Antibody Fv designs against a Streptomyces VOC family protein

The target is a VOC family protein from Streptomyces, possibly a single domain of it. The binding site consists mainly of two loop stretches, one rich in acidic and aromatic residues, and the strands beside them. All structures and binding changes here come from prediction, with nothing measured at the bench.

Target sequence: MLGDSRGSSGDSVDDIDRAVGELAARGVVFERYEAFDQDAKGIAREAPGPAIAWFKDPAGNIVSVLQPNGT

Starting Fv: VH: QVQLQQPGSELVRPGASVKLSCKASGYDFTELYLHWVKQRPGQGLEWIGNIDADDGKTNYNEKFKRKATLTVDTSSNTAYMELSSLTSEDSAVYFCTVILNGYWGQGTSVTVSS VL: DVVMTQTPLSLPVSLGDQASISCRSSQSLLLIFGMTMLHWYLQKPGQSPKLLIYKASNKFSGVPDRFSGSGSGTDFTLKISRVEAEDLGVYFCSQTLQYPWTFGGGTKLEIK

Here is the predicted structure of the unmutated complex.
Amino acid sequence: MLGDSRGSSGDSVDDIDRAVGELAARGVVFERYEAFDQDAKGIAREAPGPAIAWFKDPAGNIVSVLQPNGT
Amino acid sequence: QVQLQQPGSELVRPGASVKLSCKASGYDFTELYLHWVKQRPGQGLEWIGNIDADDGKTNYNEKFKRKATLTVDTSSNTAYMELSSLTSEDSAVYFCTVILNGYWGQGTSVTVSS
Amino acid sequence: DVVMTQTPLSLPVSLGDQASISCRSSQSLLLIFGMTMLHWYLQKPGQSPKLLIYKASNKFSGVPDRFSGSGSGTDFTLKISRVEAEDLGVYFCSQTLQYPWTFGGGTKLEIK
């Protein structure tokens, strides 16, 4: 899940706030881009599109965690 | 639906300040940044800066850092931009916008007149 | 700052014509995962800008199929396959790759 050395890998979660919180508690530092309006945790909630956050895996690849649009 | 409500116009004197409002509805105000954009008559658009409505953190275009101050009031779902030391160069329409500039207020026309 | 250059400044058309508007950036607008942070807006007289195309080629909600965006790197095009009266106004491109976010100077689509 988080170990893929290729970029663009995304993991869908049902609660992105919880998932990001758990990763941050383990020391993961989320990437910030001026292209996105990201909250303090690094979550972008732009529409159209899922809530999403980015971080580096141990190999240095950019990967994502996202919450698909829905109720 | 996302709505951003702005006053239609402000007439102000040179050297004064004006505080422009942008009242948001139709989304969770604290989840999104709010952006401000300037348009002078017959000219293009200039990004002034943004504010994270959750914690009040701002990012400014350097051109506007000493001109504009962005704030929010989460109890009223309202963002503000204060423009200081007004000159004729500040006469423009000022828009607030959210979500990749996909939703815009109607704009406030500021006229600086002696 | 990233400079956005639009051509033409004015584009006179007849209704039903195809229209093509060019936007060039002073640097690549490519971000991660192939996302290209280039967007197109239409502003009608007395109105706020309205988003048409985001991330180079994605139509925003409610935008008619006659609008399309293309391009990559630094050169981008907005096309209107058959211009209608409601399409008249000023078109802007913008970049959101980096601060300050910047806009092109505009292209006025008007009747011949």

Numbering is sequential along each chain, and antibody residues are marked VH or VL. Each design is made from, and compared with, the best so far, called the reference. The starting Fv is the first reference.

Design 1. VL Ile32Val/Tyr54Trp changes a CDR-L1 residue that rests against target Tyr33 and Trp54, and a framework residue lying on target Pro48. The design ranks far worse and is dropped. It has no reliable pose, so the effects of shortening one side chain and enlarging the other cannot be separated.

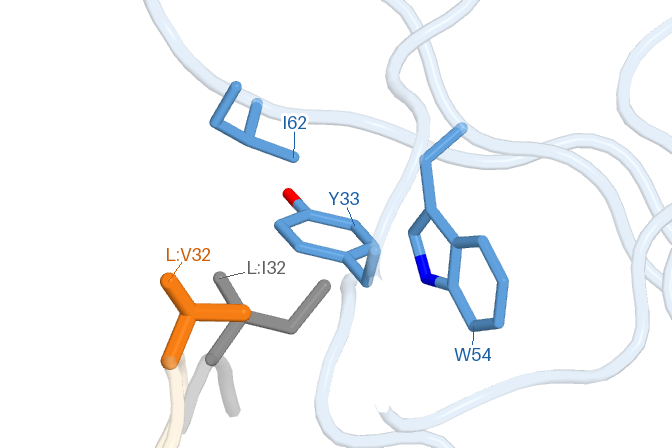
VL Ile32Val near target Tyr33, Trp54 and Ile62, with the old side chain in gray, the new one in orange and target residues in blue. These views use one predicted model apiece and draw its polar contacts as dashes; the description keeps to bonds found in a majority of the models.

Design 2. VL Ile32Val alone removes one carbon from the side chain touching target Tyr33 and Trp54. The reference holds, as this too ranks far worse, again without a dependable pose. Valine probably falls short of the two aromatic rings. This mutation could account for design 1 by itself, which leaves VL Tyr54Trp unjudged.

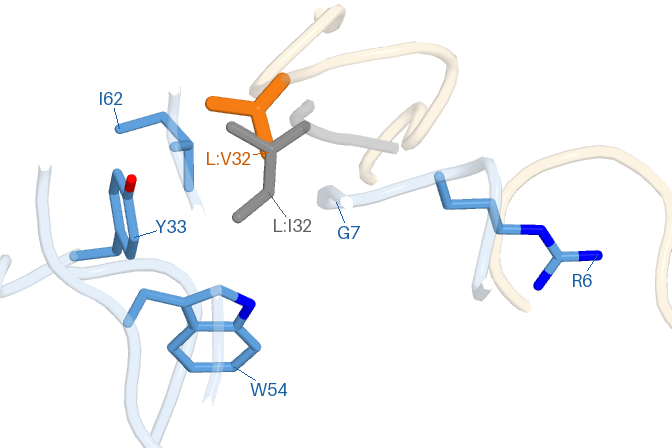
VL Ile32Val with target Tyr33, Trp54 and Ile62.

Design 3. VL Gln98Lys alters a CDR-L3 residue that only grazes target Glu34. It is predicted to stabilize the complex and becomes the reference. The lysine still barely reaches Glu34, but a positive charge may suit this acidic loop even without a close salt bridge. CDR-H3 contacts also change: VH Leu100 gains target Phe36 and Asp37, VH Asn101 gains target Glu46, and VH Ile99 loses target Ala47.

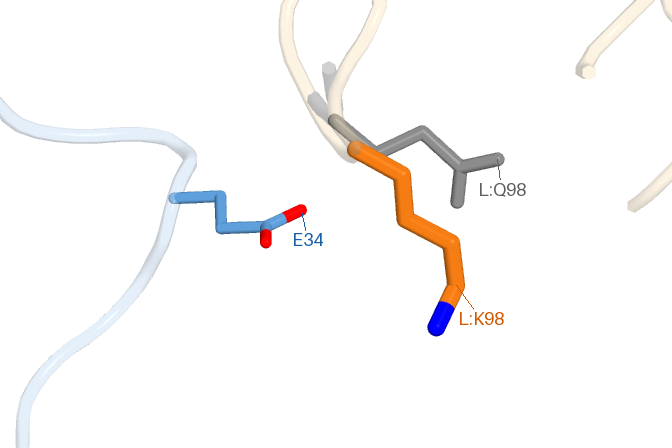
VL Gln98Lys beside target Glu34.

Design 4. VH Asp55Asn/VL Phe33Gln replaces a CDR-H2 aspartate that brushes target Ala40 and a CDR-L1 phenylalanine lying against target Gly7, Ser9, Trp54 and Ile62. The pair ranks better, and both mutations are carried forward. VL Gln33 hydrogen-bonds to target Trp54 and the backbone of Ile62, which a phenyl ring cannot do. VH Asn55 has no lasting contact, though it removes a negative charge near an acidic surface. Either change could supply the gain.

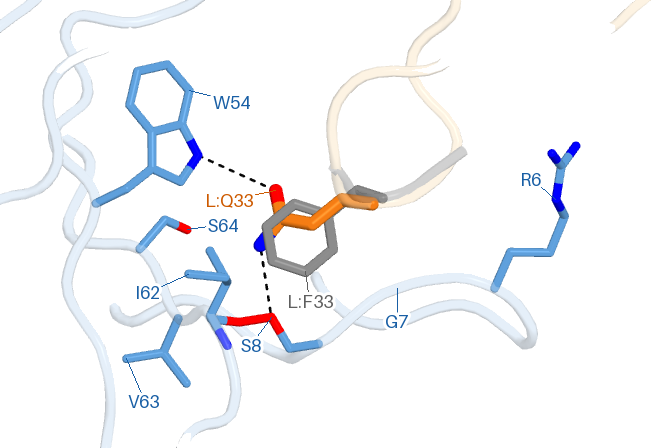
VL Phe33Gln among target Gly7, Ser8, Trp54 and Ile62.

Design 5. VH Ile99Leu/VL Tyr99Phe combines a CDR-H3 position now without steady target contact and a CDR-L3 tyrosine that lies against target Glu34 and bonds to it through the main chain. The result ranks far worse and is set aside. VL Phe99 keeps both interactions and VH Leu99 adds none, so the contacts do not explain the loss.

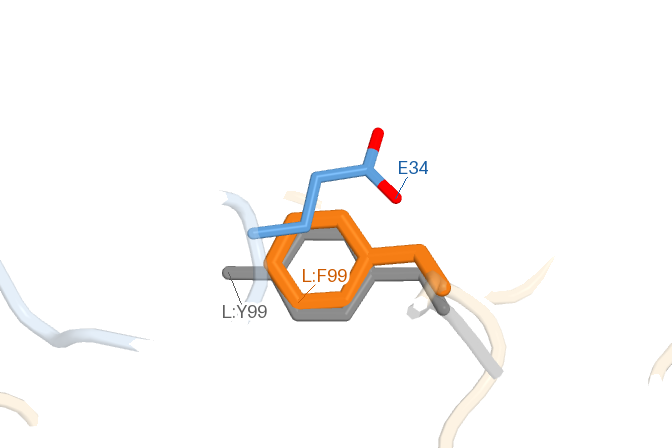
VL Tyr99Phe next to target Glu34.

Design 6. VL Tyr99Phe by itself removes the hydroxyl from the ring on target Glu34. This is predicted to destabilize the complex, and the tyrosine stays. The Glu34 contacts survive, but the hydrogen bond from VL Gln33 to target Trp54 disappears. The hydroxyl may help position the light-chain loops indirectly.

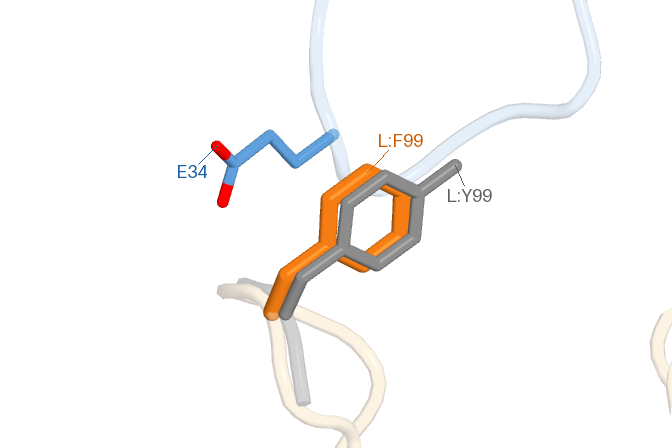
The single mutation VL Tyr99Phe at target Glu34.

Design 7. VH Leu100Met/VL Tyr54Asp changes the CDR-H3 leucine on target Phe36 and Asp37 and the framework tyrosine on target Pro48. It ranks far worse, yields no trustworthy pose and is discarded. Aspartate gives up a ring suited to stacking on proline and adds negative charge to an interface already rich in it, while methionine is more flexible than leucine. Either could be responsible.

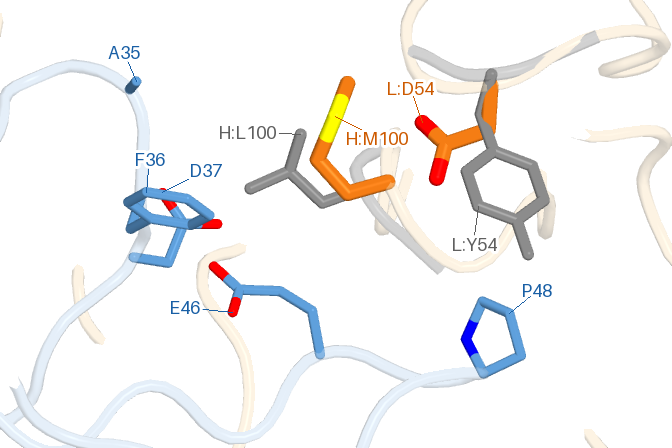
VH Leu100Met/VL Tyr54Asp laid onto the reference pose, with target Phe36, Asp37, Glu46 and Pro48.

Design 8. VL Thr96Trp puts a large ring at a CDR-L3 position in marginal contact with target Glu34 and Ala35. A large destabilization is predicted, so the threonine is kept. No pose is convincing. There is probably too little room for an indole between this loop and the target.

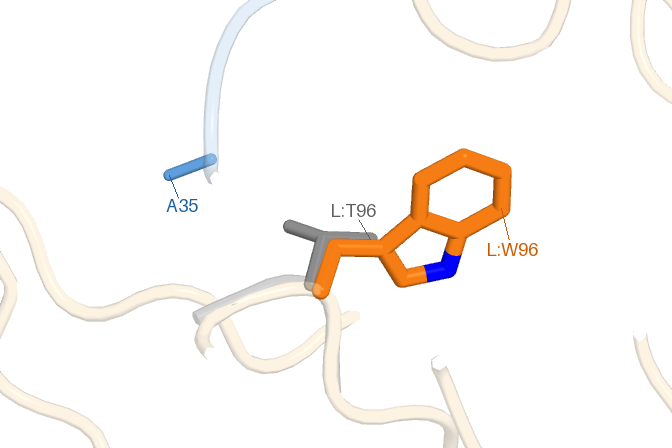
VL Thr96Trp laid onto the reference pose near target Ala35.

Design 9. In VH Tyr33Phe/VL Leu97Ile, the CDR-H1 tyrosine packs against target Asp37 and Gln38 and hydrogen-bonds to the Gln38 backbone, while the CDR-L3 leucine skims target Glu34 and Ala35. The design ranks about level with the reference, which stands. VH Phe33 keeps the packing without the bond, and VL Ile97 touches as lightly as leucine. Both changes appear tolerated, unless they offset each other.

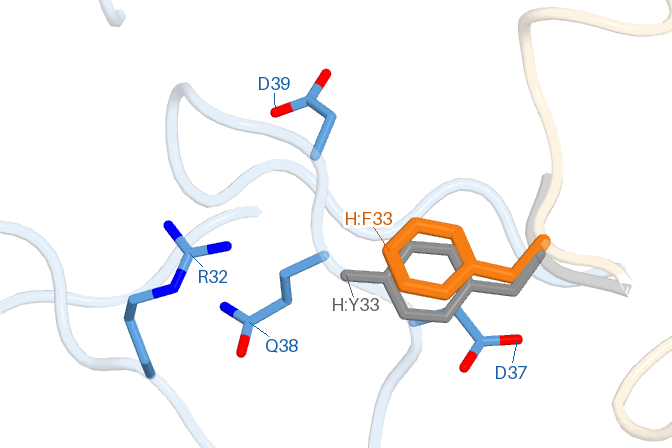
VH Tyr33Phe beside target Asp37 and Gln38.

Design 10. VH Ile99Leu alone moves the branch point of a side chain with no steady target contact. It ranks worse and is not kept. Leucine makes no steady contact either, so the beta-branched isoleucine may matter for shaping CDR-H3. Both halves of design 5 thus carry a cost, consistent with their larger loss together.

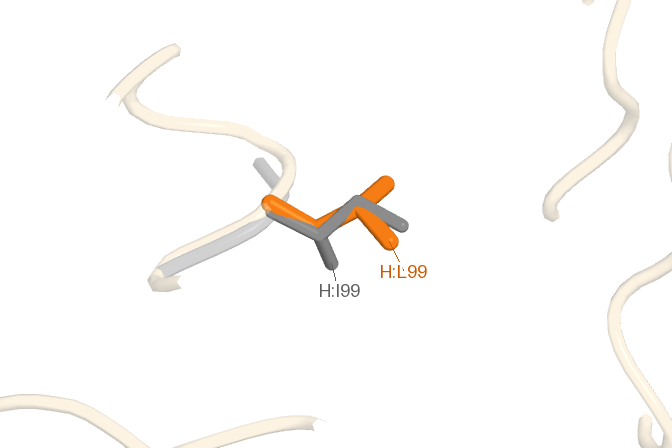
VH Ile99Leu, with no target residue close enough to be drawn.

Design 11. VL Leu30Pro/Gly34Asn alters two CDR-L1 residues, neither in lasting contact with the target. The design ranks far worse, has no reliable pose and is dropped. Proline restricts the backbone, and glycine allows turns that other residues adopt less easily. Either mutation might distort the loop that presents VL Ile32 and Gln33.

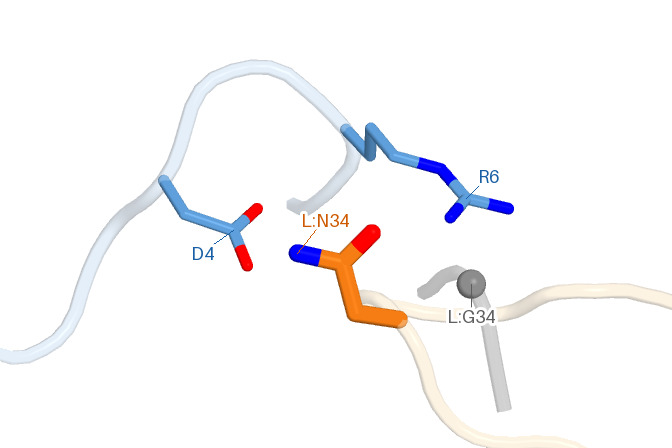
VL Gly34Asn laid onto the reference pose near target Asp4 and Arg6.

Design 12. VL Gly34Ile/Met37Asn changes the same noncontacting glycine and a CDR-L1 methionine that covers target Ala35 and Phe36. The pair is predicted to destabilize the complex greatly and is rejected. The pose shifts: VL Asn37 only brushes Ala35, VL Ile34 finds no steady partner, and VL Ile32 and Gln33 both lose their interactions with target Trp54. Lost hydrophobic cover, a strained turn or both could explain this.

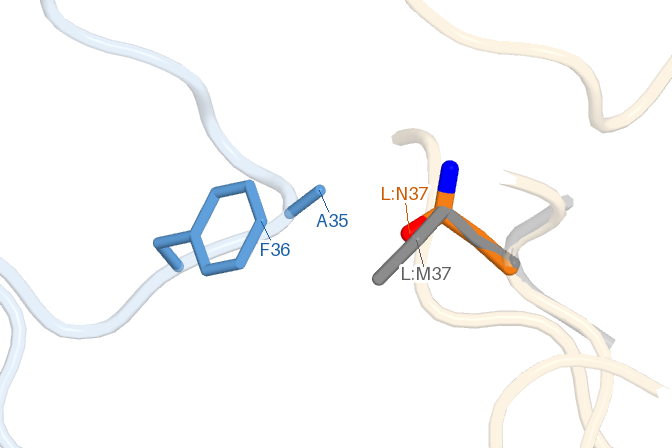
VL Met37Asn beside target Ala35 and Phe36.

Design 13. VH Tyr33Phe alone takes the hydroxyl from the ring that lies on target Asp37 and Gln38 and bonds to the Gln38 backbone. The ranking is essentially unchanged, and the reference remains. As in design 9, the packing persists without the bond, suggesting that the hydroxyl adds little.

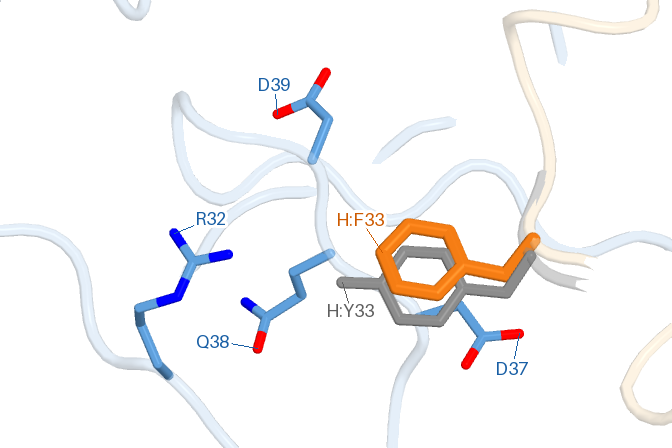
The single mutation VH Tyr33Phe with target Asp37 and Gln38.

Design 14. VL Gln33Trp/Leu97Ile replaces the glutamine bonded to target Trp54 and the Ile62 backbone, along with the leucine skimming target Glu34 and Ala35. It ranks about the same and is not adopted. VL Trp33 keeps a hydrogen bond to the Ile62 backbone and spreads across target Ile52, Trp54, Ile62, Val63 and Ser64, while VL Ile97 remains peripheral. The wider packing may simply compensate for the lost bond to Trp54.

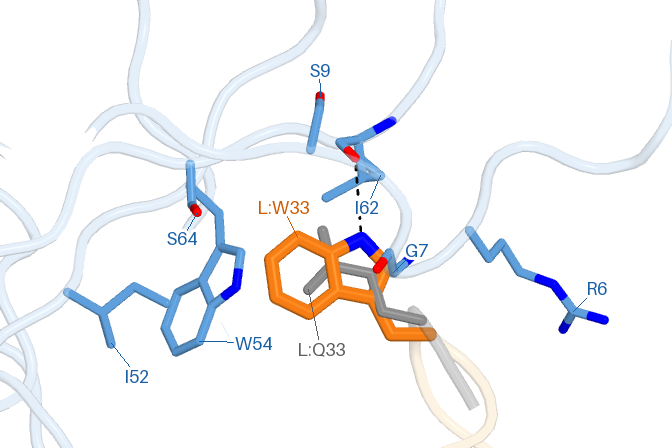
VL Gln33Trp among target Ile52, Trp54, Ile62 and Ser64.

Design 15. VH Asn50Phe/VL Leu97Pro changes two lightly touching residues, one in CDR-H2 near target Asp37 and one in CDR-L3 near target Glu34 and Ala35. It ranks far worse, with no credible pose, and the reference holds. Phenylalanine could crowd the carboxylate of Asp37, or proline could bend CDR-L3. The pair does not reveal which.

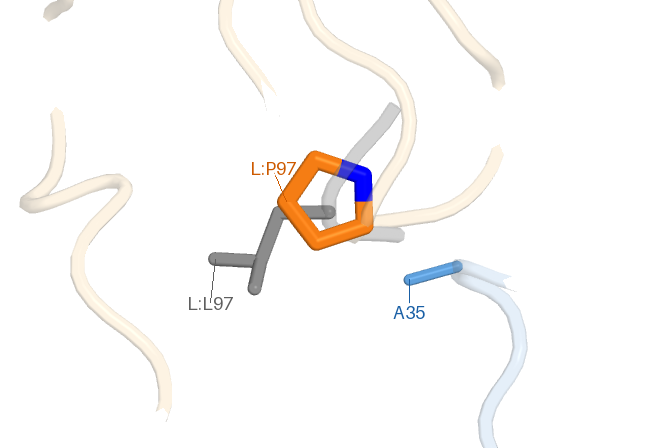
VL Leu97Pro laid onto the reference pose near target Ala35.

The best overall is design 4, carrying VH Asp55Asn/VL Phe33Gln/VL Gln98Lys. It ranks far better than the starting Fv, and its predicted interface is moderately confident.

Final Fv: VH: QVQLQQPGSELVRPGASVKLSCKASGYDFTELYLHWVKQRPGQGLEWIGNIDADNGKTNYNEKFKRKATLTVDTSSNTAYMELSSLTSEDSAVYFCTVILNGYWGQGTSVTVSS VL: DVVMTQTPLSLPVSLGDQASISCRSSQSLLLIQGMTMLHWYLQKPGQSPKLLIYKASNKFSGVPDRFSGSGSGTDFTLKISRVEAEDLGVYFCSQTLKYPWTFGGGTKLEIK

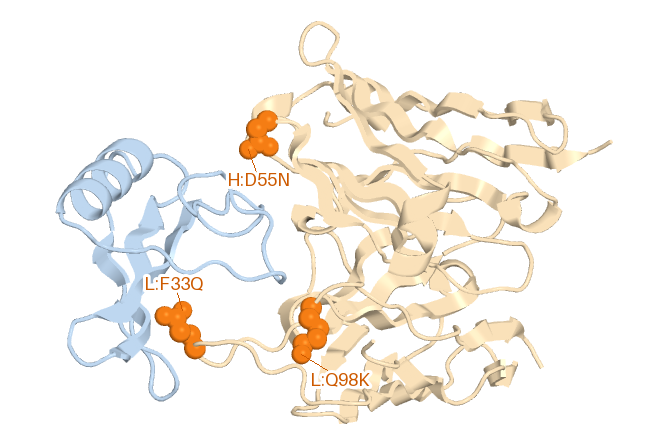
The whole final complex, with the target in pale blue, the binder in pale orange and side chains that differ from the start as orange spheres.

The predictions favor a mostly hydrophobic CDR-L1 against target Tyr33, Phe36, Trp54 and Ile62, with isoleucine at VL 32 and, less certainly, methionine at VL 37. At VL 33, glutamine and tryptophan both fit, and each can donate a hydrogen bond to the target Ile62 backbone. Around target Glu34, they favor lysine at VL 98 and tyrosine at VL 99, with VL Trp101 bonding to the target backbone. Target Asp37 and Gln38 are met by VH His35, VH Leu100 and a ring at VH 33, either tyrosine or phenylalanine. VL Tyr54 covers target Pro48, though it is never changed alone.

The clearest things to avoid are shortening VL Ile32, placing a bulky ring at VL 96, removing the VL Tyr99 hydroxyl and swapping VH Ile99 for leucine. Prolines in the light-chain loops, replacements of VL Gly34, aspartate at VL 54 and phenylalanine at VH 50 also look risky, although that evidence comes only from paired mutations.